# Substitutions in a minibinder against a Clostridium DUF3791 protein

The target is a DUF3791 domain-containing protein from Clostridium.

Target sequence: MWVSKINKEEQNIIDYMVVCVNEFAEKFHVNYKQSFNYLNKHNAIKFLLENYEIEHTLSIDDAIEDLVIIARKNGGYLV

Starting binder sequence: NEDDPGTPRGRRRRTLIIAYALFGVVTYLKYGGEPEDEEEAELNAEAARMARESIAELQRLGGTEDEVIASARVLAGLQ

A model of the two together, with the target as the first chain:
Amino acid sequence: MWVSKINKEEQNIIDYMVVCVNEFAEKFHVNYKQSFNYLNKHNAIKFLLENYEIEHTLSIDDAIEDLVIIARKNGGYLV
Amino acid sequence: NEDDPGTPRGRRRRTLIIAYALFGVVTYLKYGGEPEDEEEAELNAEAARMARESIAELQRLGGTEDEVIASARVLAGLQ
């Protein structure tokens, strides 16, 4: 069964990424589509994936601040 | 090669590939409805393309399309 082939670490990463996209959306008053598109376009999703080990240990507020910084460095102007 | 699946780096690379691909399908499911305007239609089309590429990659890794979609629906909070 496919579910047994997706290990817990992969599930935890995906859950965390969904939480971050939702929390960013709520903080900056955009919907999930706008939040994901912005963060993905400006390499913040890539950053979150590549740095999961550190980022998921931070408070959600600290993680969102990191996403803001990364997106700005990669041409983002939403916030 | 240090990217081989039997190495620590290779296992991490596989985990990140799977997580990102499945996250792409989750994202499409969360906002793949009918668009309200041209901008939303473009976002949906990009998400659909990413989801199809992601499904193809996950099929190469052993999932069926139905299993991948079912897993993504659970992760997206869709039943």

The structures here are computed rather than measured, so read every effect on binding as a prediction.

## 1. Ala19Trp and Asn44Gln

The Ala19Trp and Asn44Gln design is predicted to be far less able to bind the target than the starting binder. Ala19, on the binder's first helix, rests against target Ile13, while Asn44, on its second helix, only grazes target Lys33. With both replaced, the binder has no reliable modeled placement. A bulky indole may not fit where a methyl group sat, but the two effects cannot be separated. The starting binder remains the template, the best design so far and the one on which the next is built.

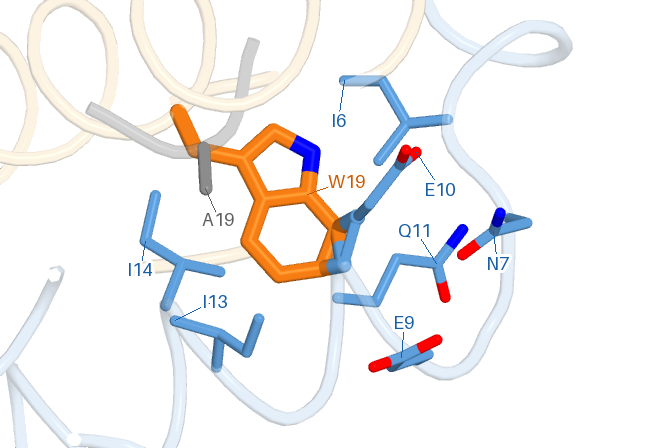
Ala19Trp, with the old side chain in gray, the new one in orange, and target residues including Glu10, Ile13 and Ile14 in blue. Each close-up shows one of several predicted models, with close polar atoms joined by dashes; the discussion ignores those that don't recur across predictions.

## 2. Ala19Arg and Glu40His

With Ala19Arg and Glu40His, predicted binding deteriorates sharply versus the template. Again the position of the binder is uncertain. Arginine brings a long, charged side chain to the nonpolar contact with target Ile13, and histidine gives up the negative charge with which binder Glu40 forms a salt bridge to target Lys33. Either could be costly, though both designs that enlarge Ala19 are consistent with a shortage of room there.

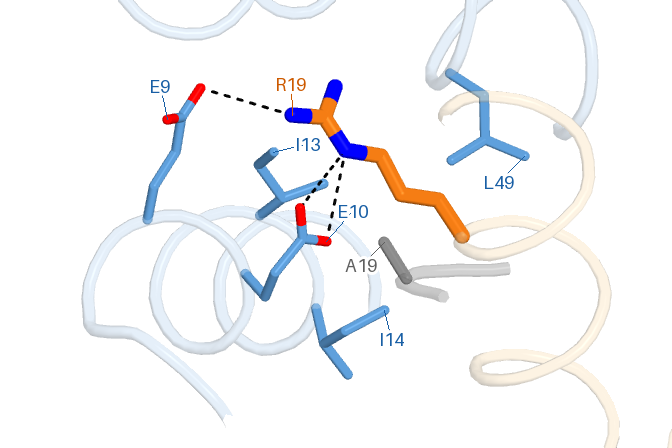
Ala19Arg beside target Glu9, Glu10, Ile13, Ile14 and Leu49.

## 3. Thr15Tyr and Phe23Ile

Thr15Tyr with Phe23Ile, set against the template, gives the template a large predicted advantage. Binder Thr15 lies against target Glu9 and Glu10. Farther along the first helix, Phe23 fills a hydrophobic patch made of target Ile14, Met17, Val18, Phe36 and Ile45. The new design yields no trustworthy complex, and by itself it cannot show which substitution is responsible.

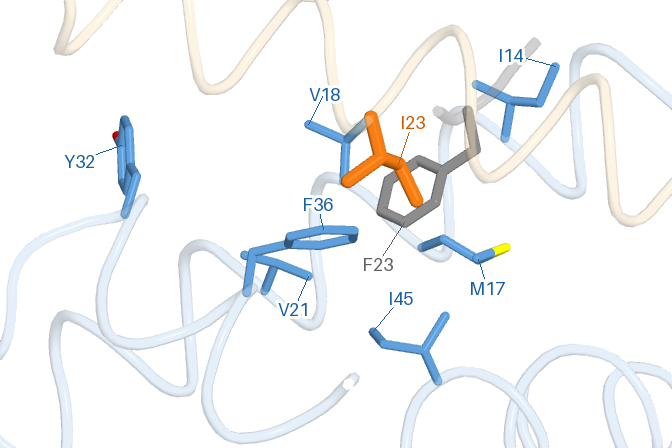
Phe23Ile among target Ile14, Met17, Val18, Phe36 and Ile45.

## 4. Phe23Ile

The Phe23Ile form of the binder is expected to grip the target far less tightly than the template. Even with binder Thr15 intact, no dependable binding arrangement emerges. Isoleucine is hydrophobic too, but it is shorter and branches near the backbone, so it probably cannot span the patch as the flat ring does. This substitution is enough to account for design 3, which leaves the effect of Thr15Tyr unknown.

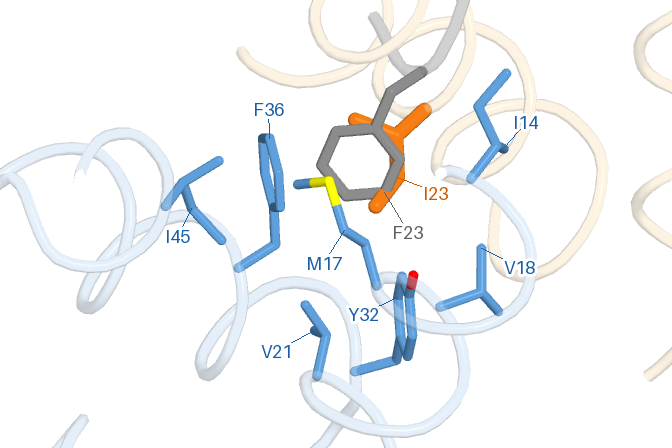
Phe23Ile with target residues including Met17, Val21, Tyr32 and Phe36.

## 5. Thr27Met

Thr27Met is predicted to leave the binder far better able to bind the target. Binder Thr27, one helical turn beyond Phe23, touches only target Phe36. Methionine keeps that contact and extends to target Val21, suggesting that a longer, nonpolar chain covers more of the hydrophobic surface. Nearby, binder Tyr31 leaves target Lys33 and gains a hydrogen bond to target Asn22, while binder Asn44 settles against that lysine. The Thr27Met design becomes the template.

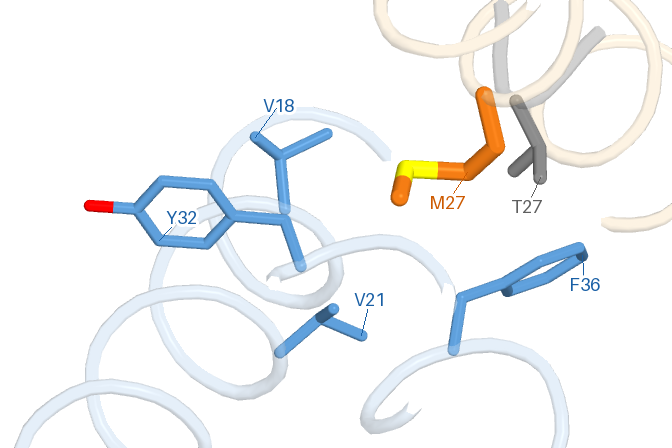
Thr27Met near target Val18, Val21, Tyr32 and Phe36.

## 6. Glu67Ile and Ser71Tyr

With Glu67Ile and Ser71Tyr, computed binding falls far below that of the template. Both positions are on the binder's third helix, where Glu67 lies against target Trp2 and Ser71 just brushes target Ile6. The altered binder cannot be placed with any certainty. Tyrosine might crowd the target's N-terminal loop, or the loss of glutamate's charge might matter, but there are no new contacts to judge by.

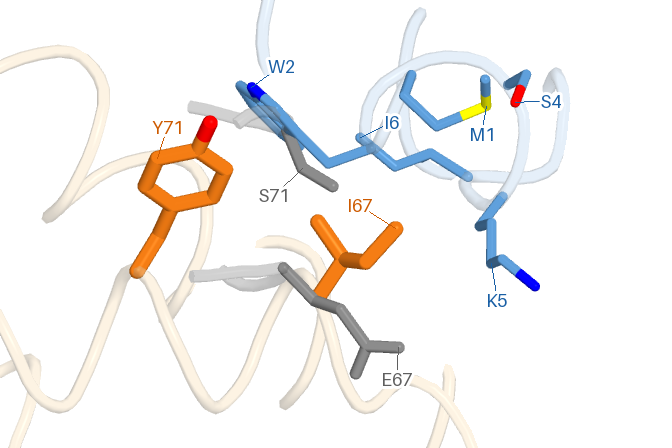
Glu67Ile and Ser71Tyr alongside target Trp2, Ser4, Lys5 and Ile6.

## 7. Leu16Met and Leu75Tyr

When Leu16Met with Leu75Tyr is weighed against the template, the predicted advantage goes heavily to the template. Binder Met16 keeps leucine's contact with target Leu49 and adds target Glu50. On the third helix, Tyr75 retains target Gln11 and Ile14 and adds Ile6. These contacts do not explain the decline, and they show that touching more residues need not mean a better fit.

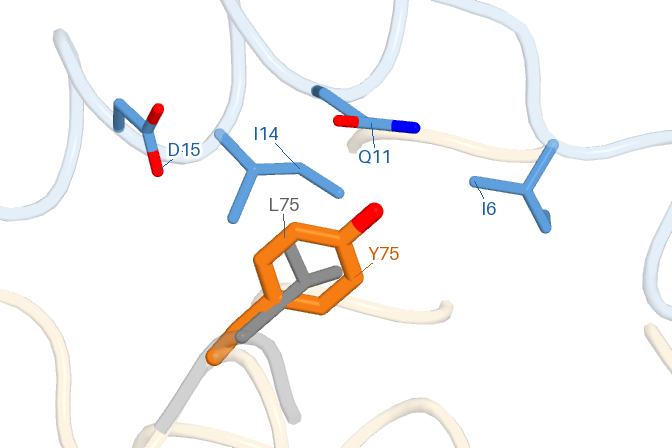
Leu75Tyr next to target Ile6, Gln11, Ile14 and Asp15.

## 8. Leu22Phe and Phe23Ala

The binder carrying Leu22Phe and Phe23Ala is modeled as holding the target much less tightly than the template. Binder Phe22 adds target Trp2 to leucine's contacts with Ile6 and Ile14, but Ala23 reaches only Met17 of the target's hydrophobic patch. Binder Leu75 also loses target Ile14. Gains elsewhere, including a hydrogen bond from binder Ser71 to the backbone of target Val3, do not compensate. Given design 4, losing the ring at position 23 is a plausible cause, although Phe22 may contribute.

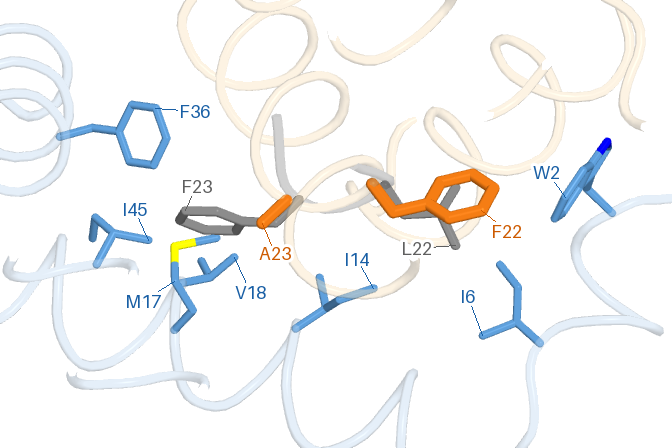
Phe23Ala and Leu22Phe with target Trp2, Ile6, Ile14, Met17 and Phe36.

## 9. Leu16Ile and Leu58Thr

Leu16Ile and Leu58Thr together are expected to leave the binder far less able to bind than the template. Binder Ile16 hardly reaches target Leu49, which leucine lay against, while Thr58 on the second helix still meets target Trp2. Binder Phe23 and Leu75 both lose target Ile14, although binder Arg14 gains a salt bridge to target Glu10. Both new side chains are beta-branched and suit helices less well than leucine, so either might loosen the hydrophobic packing.

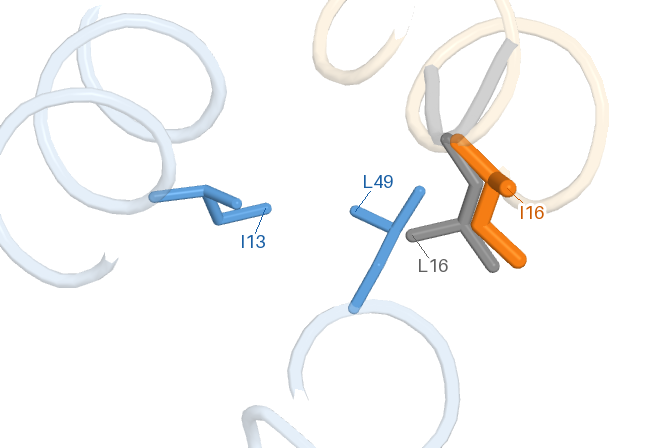
Leu16Ile beside target Ile13 and Leu49.

## 10. Leu43Asp

With Leu43Asp, predicted binding deteriorates relative to the template. Leu43, on the binder's second helix, leans on target Lys33 and Asn37, whereas aspartate only skims target Gln34 and Asn37. An acid near a lysine can look attractive on paper, but no salt bridge from Asp43 appears. The position seems better served by nonpolar bulk, which can lie along the hydrocarbon part of the lysine.

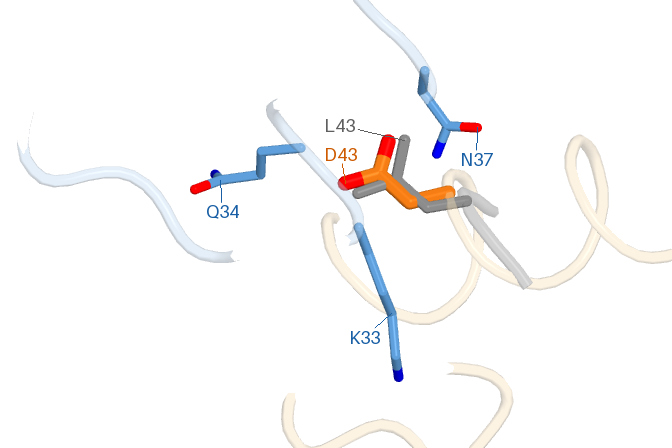
Leu43Asp near target Lys33, Gln34 and Asn37.

## 11. Ile18His and Phe23Leu

Between the template and the design with Ile18His and Phe23Leu, the template has much the better predicted binding. Binder His18 keeps isoleucine's contact with target Trp2 but loses target Glu10. Binder Leu23 still touches target Met17 and Phe36, but not Ile14, Val18 or Ile45. The blame cannot be divided here, though every smaller residue tried at position 23 accompanies a large loss.

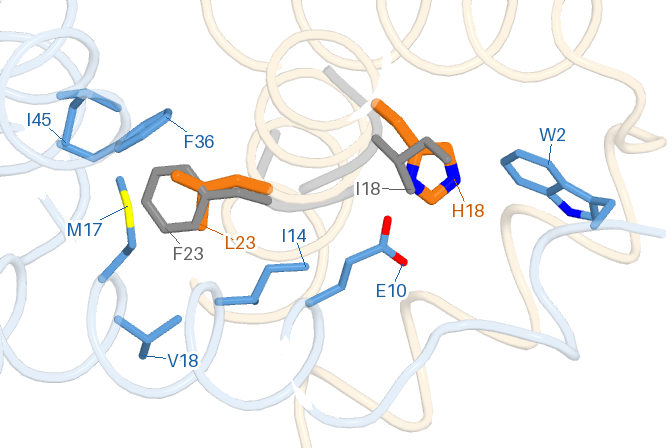
Phe23Leu and Ile18His with target Trp2, Glu10, Met17, Phe36 and Ile45.

## 12. Leu22Met

The Leu22Met form is predicted to grip the target far more tightly than the template. Methionine preserves the contacts with target Ile6 and Ile14 and also reaches Trp2. Binder Phe23 trades target Ile14 for Val21, and new hydrogen bonds join the backbone of binder Gly33 to target Lys33 and binder Glu39 to target Gln34.

A flexible, unbranched chain may let the whole interface seat better. Binder Phe22 reaches the same target residues in design 8, but the accompanying Phe23Ala prevents a fair comparison. The template now carries Leu22Met and Thr27Met.

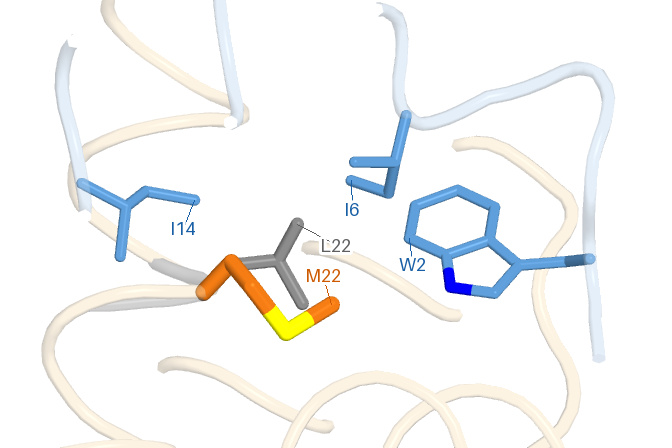
Leu22Met among target Trp2, Ile6 and Ile14.

## 13. Asn44Met

The Asn44Met design is expected to be less able to bind the target than the new template. In that template, binder Asn44 both lies against target Lys33 and hydrogen bonds to it, while methionine keeps only the packing. The lysine's hydrogen bond to the binder backbone moves from Gly33 to Tyr31, and binder Glu40 loses one to target Asn31. This site probably needs a polar partner for the lysine's charged tip.

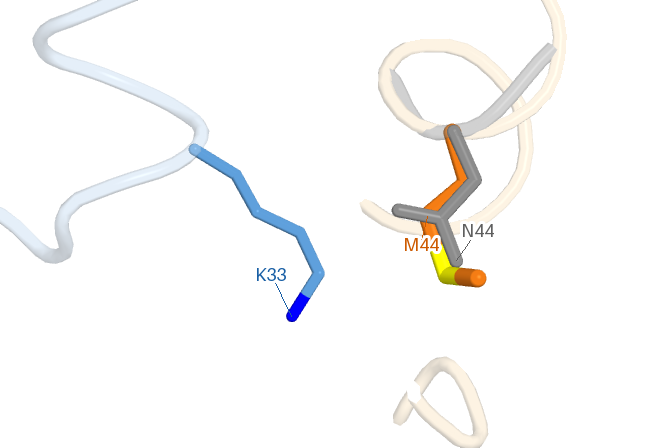
Asn44Met beside target Lys33.

## 14. Ile18Phe

With Ile18Phe, modeled binding weakens versus the template. Binder Ile18 now touches only target Glu10. Phenylalanine adds target Trp2 and Ile6, and binder Ser71 also comes against Ile6. Contacts are only gained, so they do not account for the result. Isoleucine stays.

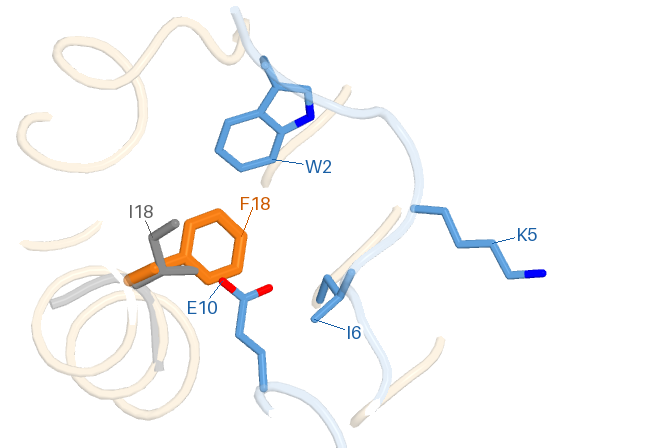
Ile18Phe near target Trp2, Lys5, Ile6 and Glu10.

## 15. Leu58Phe

Comparing Leu58Phe with the template gives the template a wide lead in predicted binding. Both the old and new side chains contact target Trp2. Elsewhere, binder Phe23 shifts from target Val21 back to Ile14, binder Glu40 loses its hydrogen bond to target Asn31, and binder Tyr31 gains contact with target Lys33. The larger ring may alter how the binder sits, but these mixed changes offer no clear explanation.

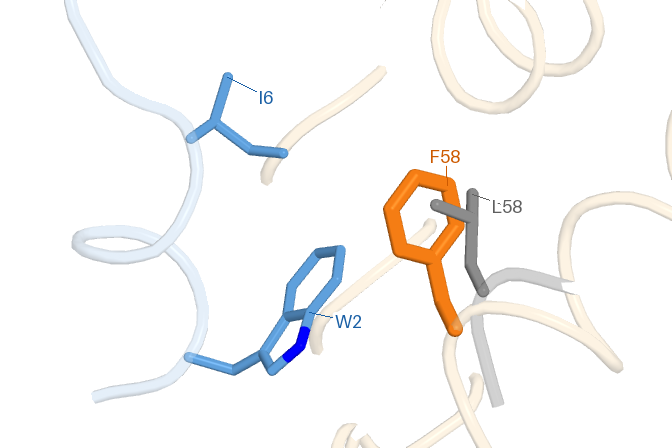
Leu58Phe next to target Trp2 and Ile6.

## 16. Ala47Met and Gly63Phe

The form with Ala47Met and Gly63Phe is computed to grip the target more tightly than the template. On the binder's second helix, Ala47 scarcely reaches target Phe36, whereas methionine lies against both Phe36 and Lys33. In a binder loop, Gly63 only grazes target Trp2, whereas phenylalanine rests on target Lys5 and Ile6. Binder Glu67 gains a salt bridge to target Lys5, and target Trp2 exchanges binder Leu58 for Val74.

Both substitutions appear to fill unused space, but neither is tested alone, so the credit belongs to the pair. Both are kept.

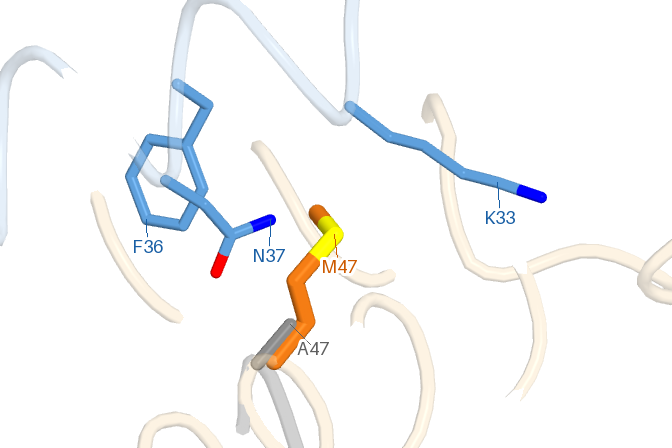
Ala47Met with target Lys33, Phe36 and Asn37.

## The best design and what the target wants

Design 16 is the best overall. It carries Leu22Met, Thr27Met, Ala47Met and Gly63Phe, and is predicted to bind far better than the starting binder, with a confidently modeled interface.

Final binder sequence: NEDDPGTPRGRRRRTLIIAYAMFGVVMYLKYGGEPEDEEEAELNAEMARMARESIAELQRLGFTEDEVIASARVLAGLQ

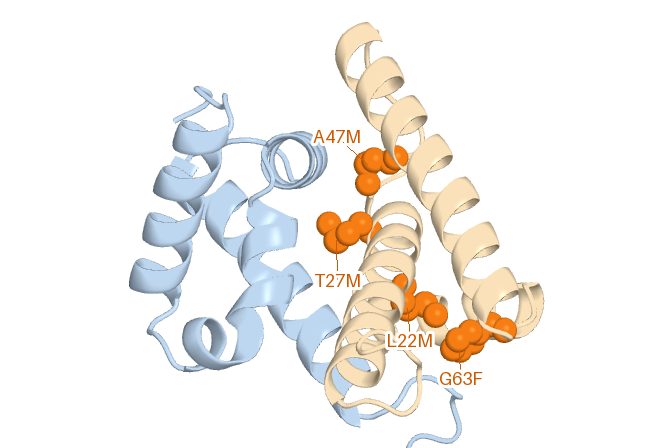
The final complex, with the target in pale blue, the binder in pale orange, and the side chains that differ from the start as orange spheres.

The predictions favor a hydrophobic center on the binder's first helix. Position 23 calls for phenylalanine, whose ring ends up against target Met17, Val18, Val21, Phe36 and Ile45. Long, flexible methionines suit its flanks, with position 22 facing target Ile6 and Ile14 and position 27 facing target Val21 and Phe36.

Around target Lys33, they favor mixed chemistry: nonpolar packing from binder Leu43 and a hydrogen bond from Asn44, alongside the retained Glu40 salt bridge. Binder Met47 and Phe63, as a pair, extend the interface there and at the target's N-terminal loop.

The predictions argue against shrinking binder Phe23, putting aspartate at 43 or methionine at 44, and enlarging 18 or 58 to phenylalanine. Evidence from paired substitutions alone suggests, less firmly, keeping positions 19 and 71 small and retaining leucine at 16 and 75. Extra bulk is favored only at particular sites, and added contacts alone are a poor guide to predicted binding.